# Antibody replacements against a Magnetococcales DUF3782 protein

A phenylalanine on one strand of the target offered a broad, nonpolar ring for an antibody to rest against. The target was a DUF3782 domain-containing protein from a Magnetococcales bacterium, and the binder was an antibody Fv. Every structure and binding outcome here was computed, and nothing was measured.

Target sequence: MEIDLLVVNTEVVVLVEVKSRLTEDDVREHLTRLAEFKDFFREYADKRIMGAVAGIVIGESVERFAVNEGLFVMVQSGESMQFANDPEFQPRVW

Starting design: VH: EVQLLESGGGLVQPGGSLRLSCAASGFTVSDNEMNWVRQAPGKGLEWVSSISWSRGRTYYADSVKGRFTISRDNSKNTLYLQMNSLRAEDTAVYYCAGGVQNLLREVWGQGTTVTVSS VL: DIQMTQSPSSLSASVGDRVTITCRSSQRILFALNWYQQKPGKAPKLLIFVAKMLDSGVPSRFRGSGSETDFTLTISGLQPEDSATYYCQQDISYPLTFGGGTKVEIK

Predicted structure:
């Protein structure tokens, strides 16, 4: 599967890219995937497309890059996932 | 300026009908998922119905399914709720609300009151 | 259907206090949780979406946290204008469902 995880609610679809160590190249590749998603999955026409990246290890520069591109950034905290984004973050819609 | 304005509420007998309107300004109804949410006197919020963004798929709470119909008129930029076979339990303030996707914030109207009483 | 259980149903606190409201879902909803503020006679106002993100213009004293089934709204440094009823709401699936509400009063 080219997409690791789809999170779907009533209004949005979030494409999630999951890595143990997230790199800037992974983020750039995911941005390309987000730009192409609508061409492959027209069944989500009634929803907004957003993106997320997730990792156990995410460097500060990579996190900043992902946030600046409008992506959610998810990190593991114990047994659950947490957003690393500040509460004021506004996600990009593709 | 973004606004939603509900109208059409009133007093109606059980078994009666009303049509609620929600006029939008400053944004386009057909570009957003639109919702009806109601609040009975002294009670919490209850979702009633949604109409989806582009294809107009409709969704209803079990309590209103078969009696209520959500619709929109894109030429008037207006959302509707046709309410048939009204019951006392339908007494509430009815709000319309739009999604947050391409607006600065989620938009709610001020509500319109429906009273179903003998 | 997904049940949303909110607690406490009401609380009373002083200006400057830290207030914590909890919301639990009967099923896993990932991060698909919104928080609303409603003042008497007014429409609800979105405060928080996706469990944690503040809506535009919402003061930073509001903070959302949690995921999956257990969620928290925290108000740090309660202000008089925060006197309201607060609702959580899941939007993972239809029917959309709200918590029962938490009324916050200023002493």
């Amino acid at each position: 599967m080219e997409i690791d995880l789809l999170v779907v609610n009533t209004e949005v679809v979030v494409l999630v890219e999951v890595k143990s160590r997230l790199t800037e190249d992974d983020v750039r590749e995911h941005l390309t995937r987000l730009a192409e998603f609508k061409d492959f999955f027209r069944e989500y026409a009634d929803k907004r497309i957003m993106g997320a990246v997730a990792g156990i290890v995410i460097g500060e520069s990579v996190e900043r890059f992902a946030v600046n591109e409008g992506l959610f950034v998810m990190v593991q905290s114990g047994e659950s996932m947490q957003f690393a984004n500040d509460p004021e973050f506004q996600p990009r819609v593709w | 300026e973004v606004q939603l304005l509900e109208s059409g509420g009133g007093l109606v007998q059980p078994g009666g009908s009303l049509r609620l309107s929600c006029a939008a300004s400053g944004f386009t109804v057909s570009d957003n998922e639109m919702n009806w949410v109601r609040q009975a006197p002294g009670k919490g919020l209850e979702w009633v119905s949604s109409i989806s963004w582009s294809r107009g798929r409709t969704y209803y709470a079990d309590s209103v399914k078969g009696r209520f119909t959500i619709s929109r008129d894109n030429s008037k930029n207006t959302l509707y709720l046709q309410m048939n076979s009204l019951r006392a339990e339908d007494t509430a303030v009815y709000y319309c609300a739009g999604g947050v996707q391409n607006l600065l914030r989620e938009v709610w109207g001020q509500g319109t009151t429906v009273t179903v009483s003998s | 259907d997904i049940q949303m259980t909110q607690s406490p149903s009401s609380l009373s606190a002083s200006v400057g206090d830290r207030v914590t409201i909890t919301c639990r879902s009967s099923q896993r909803i990932l991060f698909a949780l919104n928080w609303y503020q409603q003042k008497p006679g007014k429409a609800p106002k979105l405060l928080i979406f996706v469990a944690k993100m503040l809506d535009s213009g919402v003061p930073s004293r509001f903070r959302g946290s949690g995921s999956e089934t257990d969620f928290t709204l925290t108000i740090s440094g309660l202000q008089p204008e925060d006197s309201a009823t607060y609702y959580c709401q899941q939007d993972i699936s239809y029917p959309l469902t709200f918590g029962g509400g938490t009324k916050v009063e200023i002493k």

Numbering runs sequentially along each chain and follows no antibody scheme. The phenylalanine, target F83, initially lay against light-chain F31, V50, K52 and M53. CDR-L3 met target N9 and T10, while CDR-H2 covered target A45 to R48. Each step was made from, and compared with, the best design so far, called the reference.

## Step 1: heavy-chain R57->W + light-chain F49->I + light-chain Y94->I

The predicted verdict on these replacements was that binding worsened, and they were dropped. Heavy-chain R57 had formed a salt bridge with target D46, while light-chain F49 and Y94 had rested on target P91 and T10, respectively. The variant could not be placed reliably, so its contacts were unknown and no single replacement could be blamed.

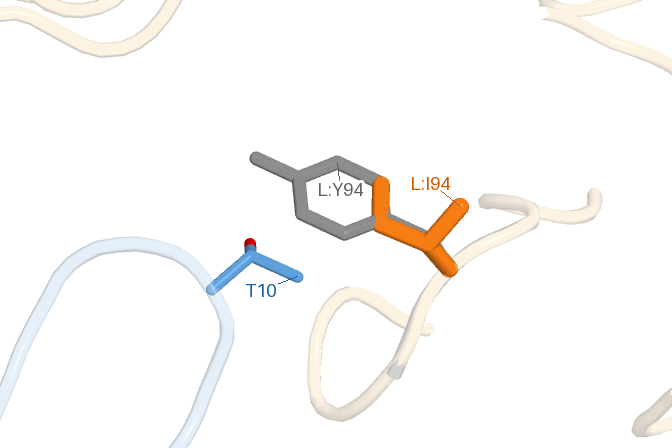
Light-chain Y94->I is shown by target T10, with the variant laid onto the reference pose, the old side chain gray, the new one orange and the target blue. The close-ups each come from a single predicted structure, whose polar contacts are dashed; a bond that most other predictions lack is treated as absent in the text.

## Step 2: heavy-chain W53->R + heavy-chain L103->F + light-chain K52->Q

Relative to the reference, this variant was predicted to bind better, and it became the new reference. Heavy-chain W53 had lain across target A45 to R48. The arginine touched D46 and hydrogen-bonded to the A45 backbone, although it sat near the target's positive K38 and R48.

In CDR-H3, heavy-chain L103 had made no lasting contact, whereas phenylalanine reached target P91. Light-chain Q52 lost the lysine's hydrogen bond to the target F83 backbone and only grazed that strand. The new ring contact may have helped, but the replacements were not tested separately.

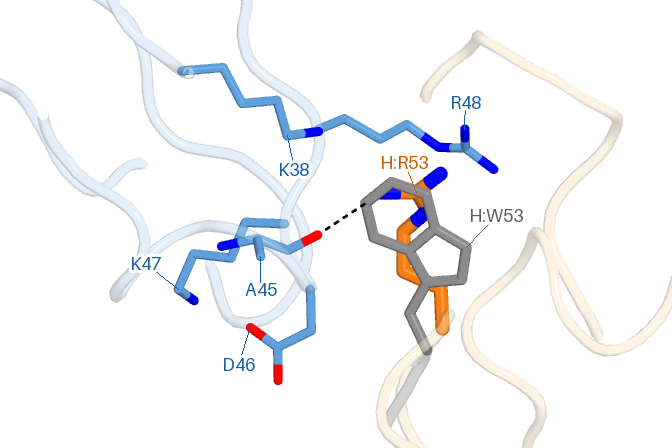
Heavy-chain W53->R is shown with target K38 and A45 to R48.

## Step 3: light-chain L96->S

This replacement reduced predicted affinity and was discarded. The leucine had only brushed target T10, and serine made no consistent contact. So small a change hardly explained the result, though the leucine may have supported CDR-L3 from within the antibody.

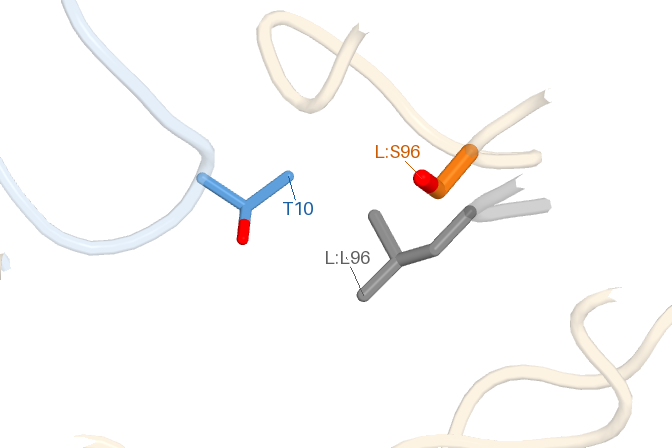
Light-chain L96->S is shown beside target T10.

## Step 4: heavy-chain F103->K + light-chain F31->L + light-chain Q52->Y

Modelling this combination suggested poorer binding, so the reference stood. Heavy-chain K103 gave up the ring's packing on target P91 and merely skimmed N9 and T10. Light-chain L31 met target L5, and light-chain Y52 lay against target M81 with a backbone hydrogen bond.

The antibody shifted, gaining other light-chain contacts but losing hydrogen bonds from heavy-chain N32 and S52 to target R48 and D46. The extra light-chain packing apparently did not repay the heavy-chain losses.

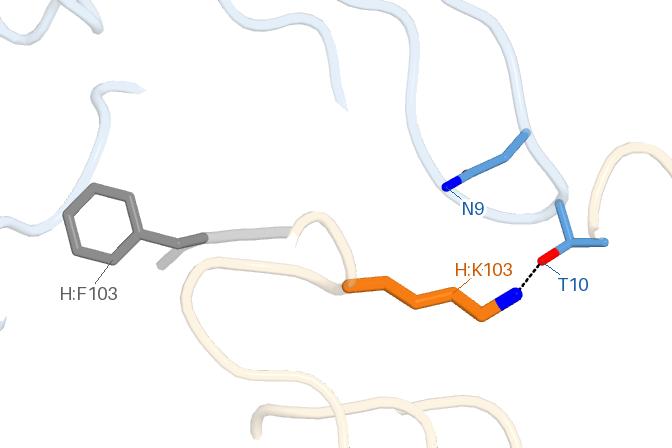
Heavy-chain F103->K is shown with target N9 and T10, with the old binder laid onto the new pose.

## Step 5: light-chain I29->V

Modelled engagement of the target persisted essentially unchanged, and isoleucine was kept. Neither side chain made steady contact from this CDR-L1 position, so removing one carbon probably mattered little to the interface.

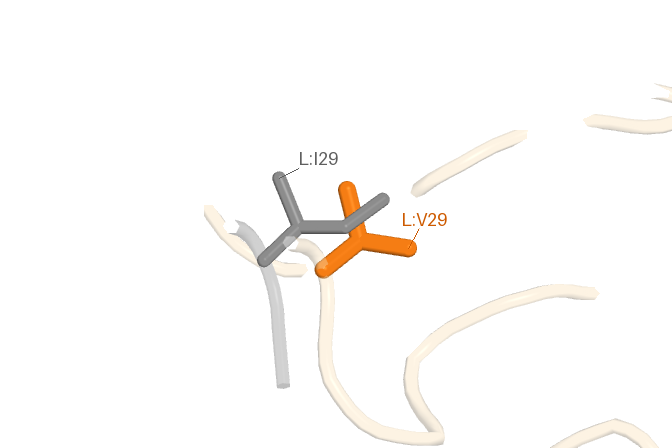
Light-chain I29->V is shown with no target residue near enough to draw.

## Step 6: light-chain Y94->D

In the predictions, this replacement appeared to compromise binding, and it was rejected. Tyrosine had packed against target T10, which the short, charged aspartate scarcely reached. Heavy-chain contacts also rearranged: R53 gained a salt bridge with target E11, while N32 and S52 lost their hydrogen bonds. Losing the ring's cover over T10 was a plausible cause, consistent with step 1.

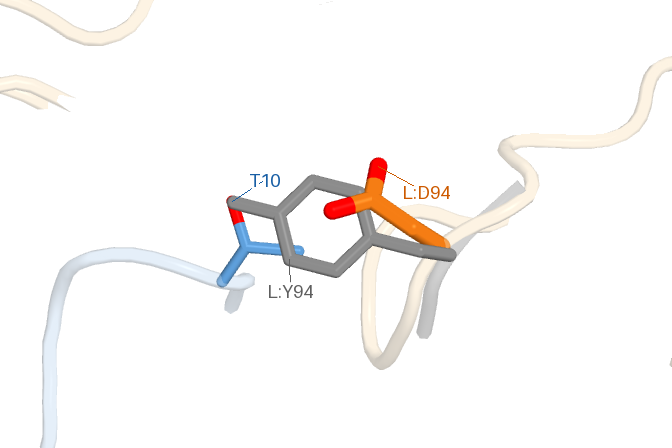
Light-chain Y94->D is shown beside target T10.

## Step 7: light-chain D91->M

The computed verdict was improved binding, and methionine entered the reference. It lost the aspartate's hydrogen bond to target N9 but kept the packing there and the backbone-to-backbone hydrogen bond with T10.

Elsewhere, heavy-chain R53 and R55 gained salt bridges with target E11 and D46, respectively, while heavy-chain N32 and S52 lost hydrogen bonds. Much of that rearrangement had also occurred in step 6, so it was unlikely to be the whole explanation. Removing a charge that was costly to shield from water may have contributed.

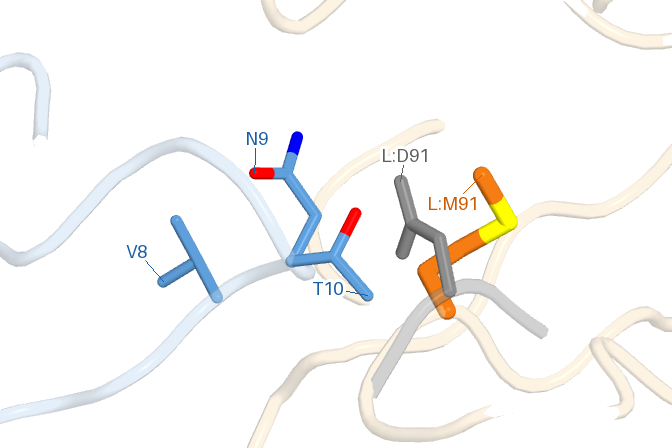
Light-chain D91->M is shown with target V8, N9 and T10.

## Step 8: heavy-chain R53->Q + heavy-chain R105->M + light-chain M91->E

Compared with the reference, this variant was expected to bind far worse, and it was set aside. Heavy-chain R53 had paired with target E11, and heavy-chain R105 had hydrogen-bonded to the backbone of target P87 and F89. Both arginines went, and an acid returned at the light-chain position facing target N9. No dependable pose emerged to show which change mattered.

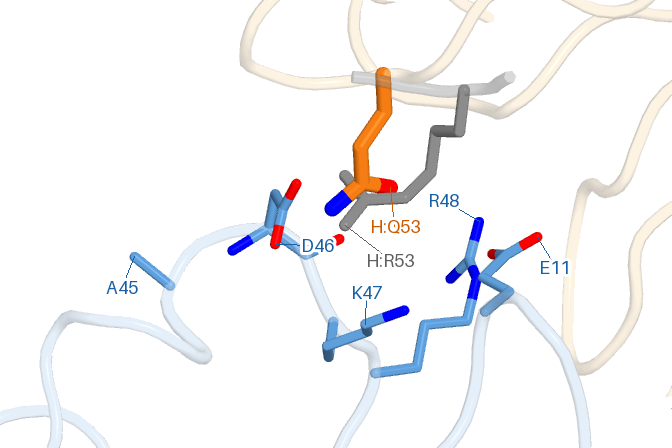
Heavy-chain R53->Q is shown with target E11 and A45 to R48.

## Step 9: heavy-chain F103->Y + heavy-chain L104->T + light-chain L54->V

These replacements sharply reduced predicted affinity, and none was retained. Heavy-chain Y103 preserved the contacts phenylalanine by then made with target N9, R48 and V93, and light-chain V54 settled more firmly on target P87.

Heavy-chain L104 had packed against target V12, M50 and F72, but threonine no longer reached F72. A shorter, polar side chain on this hydrophobic patch was the likeliest cause, although it was not isolated.

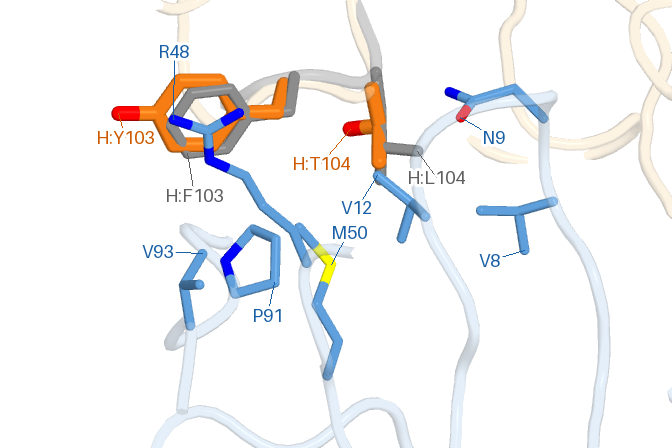
Heavy-chain F103->Y + L104->T is shown with target V8, N9, V12, R48, M50, P91 and V93.

## Step 10: light-chain M91->Q

Modelling suggested about the same binding, and methionine stayed. Glutamine kept both the packing on target N9 and the backbone hydrogen bond with T10. The gain in step 7 therefore seemed to reflect a longer, uncharged side chain more than a hydrophobic one.

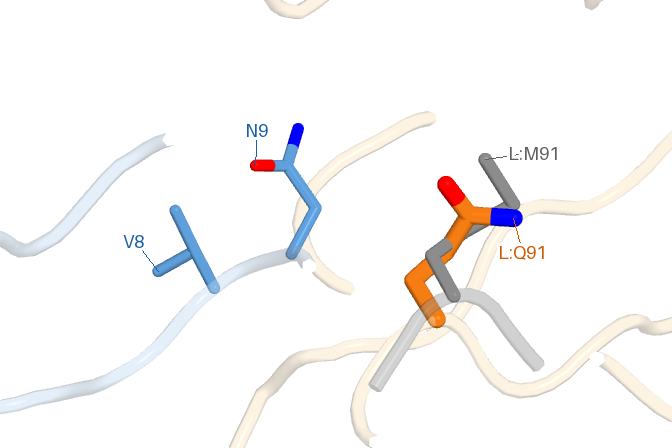
Light-chain M91->Q is shown with target V8 and N9.

## Step 11: heavy-chain N102->H + heavy-chain L104->A + light-chain D55->E

Predicted engagement waned greatly, and the reference held. Heavy-chain N102 had hydrogen-bonded to target Q90 and touched P91, while light-chain D55 had only grazed target P87. Alanine removed most of the heavy-chain L104 side chain that had covered target V12, M50 and F72. This echoed step 9, but with several changes and no trustworthy pose, the leucine's role remained an inference.

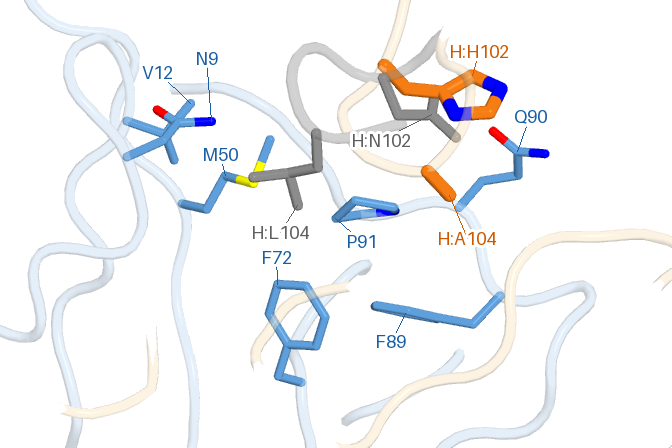
Heavy-chain L104->A + N102->H is shown with target N9, V12, M50, F72 and F89 to P91, with the variant laid onto the reference pose.

## Step 12: heavy-chain R105->G

By computation, this replacement appeared to weaken binding, so arginine remained. Its hydrogen bonds to the backbone of target P87 and F89 vanished, as did the bond from heavy-chain N102 to target Q90. Arginine's long side chain suits exposed backbone carbonyls, and flexible glycine may also have loosened CDR-H3.

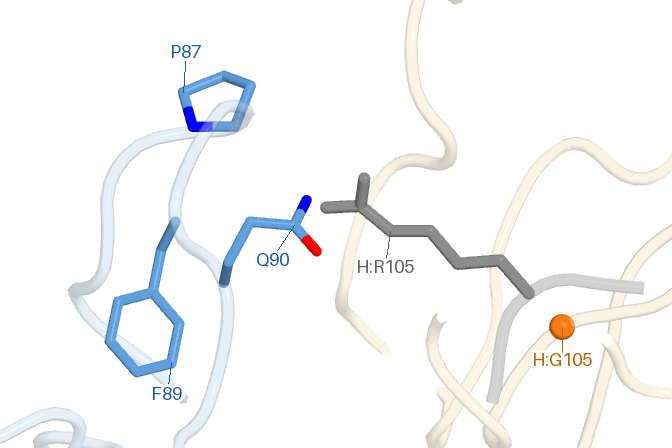
Heavy-chain R105->G is shown with target P87, F89 and Q90.

## Step 13: heavy-chain S54->Y

The predicted verdict was steady binding, and serine was retained. Tyrosine still lay against target D46 but lost the hydrogen bond to it, and heavy-chain R55 lost its salt bridge there. Either these polar contacts contributed little or the larger ring compensated.

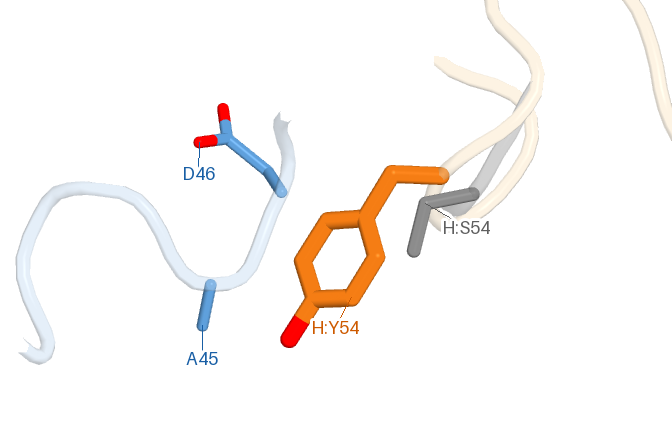
Heavy-chain S54->Y is shown with target A45 and D46.

## Step 14: heavy-chain R53->N

Relative to the reference, this variant was predicted to bind about equally well, and it was not adopted. Arginine had formed a salt bridge with target E11, bonded to the D46 backbone and lain against the like-charged R48. Asparagine simply touched and hydrogen-bonded to E11. Relief from repulsion may have balanced the lost contacts.

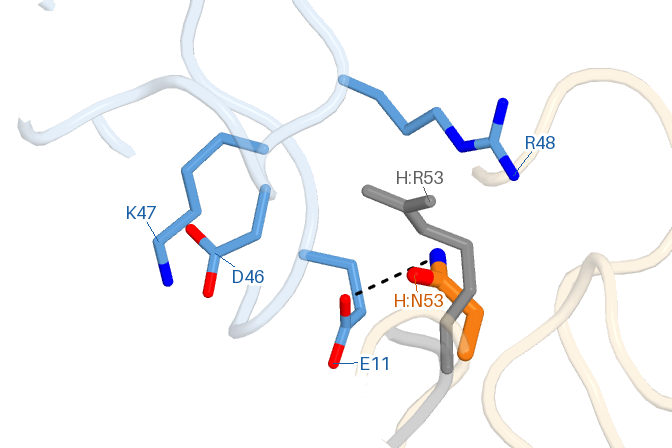
Heavy-chain R53->N is shown with target E11, D46, K47 and R48.

## Step 15: light-chain I92->V

This replacement enhanced predicted affinity and joined the reference. Both branched, nonpolar side chains rested on target V7, so the contacts did not explain the gain. The smaller valine may have fitted more easily against the strand.

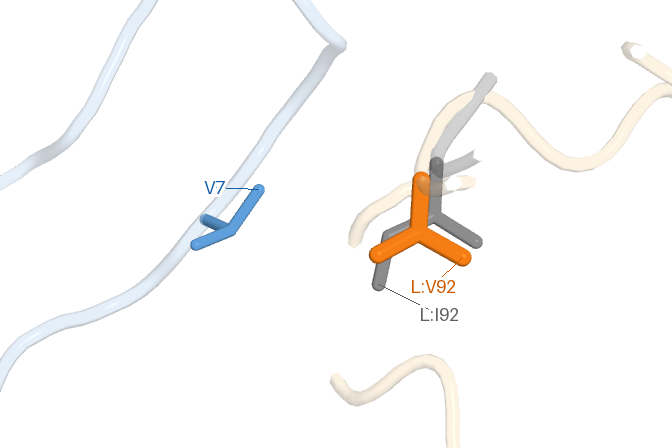
Light-chain I92->V is shown beside target V7.

## Step 16: heavy-chain R53->W

Modelling the return to tryptophan suggested far poorer binding, and arginine was kept. Tryptophan hydrogen-bonded to target E11 and packed against E11 and R48, but the antibody shifted. The light chain gained packing, while heavy-chain F103 lost its backbone hydrogen bond to target N9 and heavy-chain R105 lost its bonds to target P87 and F89. Since asparagine had been tolerated, the ring's bulk was a likelier cause than the missing salt bridge.

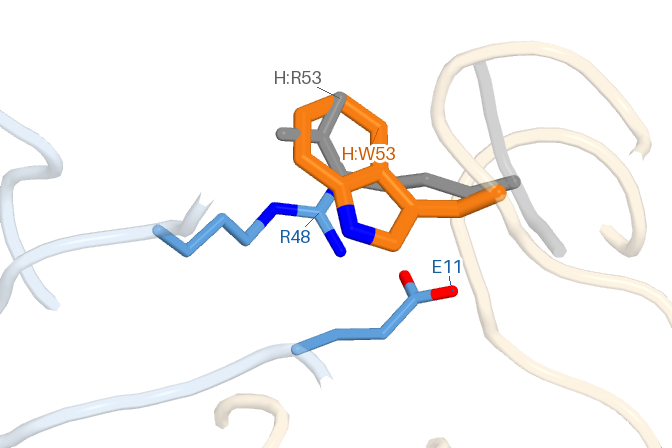
Heavy-chain R53->W is shown with target E11 and R48, with the old binder laid onto the new pose.

## The resulting design

The best design came from step 15 and carried heavy-chain W53->R + L103->F and light-chain K52->Q + D91->M + I92->V. It was predicted to bind far better than the start, with a confidently modelled interface.

Final design: VH: EVQLLESGGGLVQPGGSLRLSCAASGFTVSDNEMNWVRQAPGKGLEWVSSISRSRGRTYYADSVKGRFTISRDNSKNTLYLQMNSLRAEDTAVYYCAGGVQNFLREVWGQGTTVTVSS VL: DIQMTQSPSSLSASVGDRVTITCRSSQRILFALNWYQQKPGKAPKLLIFVAQMLDSGVPSRFRGSGSETDFTLTISGLQPEDSATYYCQQMVSYPLTFGGGTKVEIK

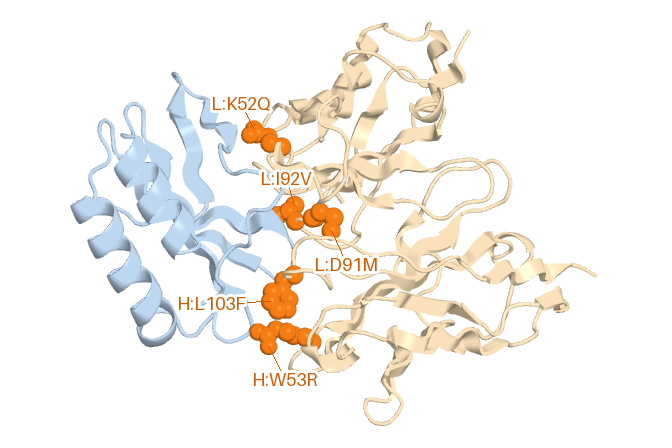
The whole final complex is shown with the target pale blue, the binder pale orange and side chains that differ from the start as orange spheres.

## What the predictions favored

The predictions favored a CDR-H3 that covered the target's nonpolar surface: a leucine at heavy-chain 104 on target V8, V12, M50 and F72, beside a phenylalanine at heavy-chain 103 on target R48, M50 and V93. Both preferences were inferred from combined replacements. The evidence was more direct for heavy-chain R105, which held the backbone of target P87 and F89.

On the light chain, they favored tyrosine at 94 against target T10, uncharged methionine or glutamine at 91 against target N9, valine at 92 against target V7, and leucine over serine at 96. Light-chain F31, V50, Q52 and M53 covered target F83. Near target E11, heavy-chain 53 accepted either arginine or asparagine.

The changes to avoid were tryptophan at heavy-chain 53, acids at light-chain 91 or 94, loss of the heavy-chain R105 side chain and, probably, a small or polar residue at heavy-chain 104.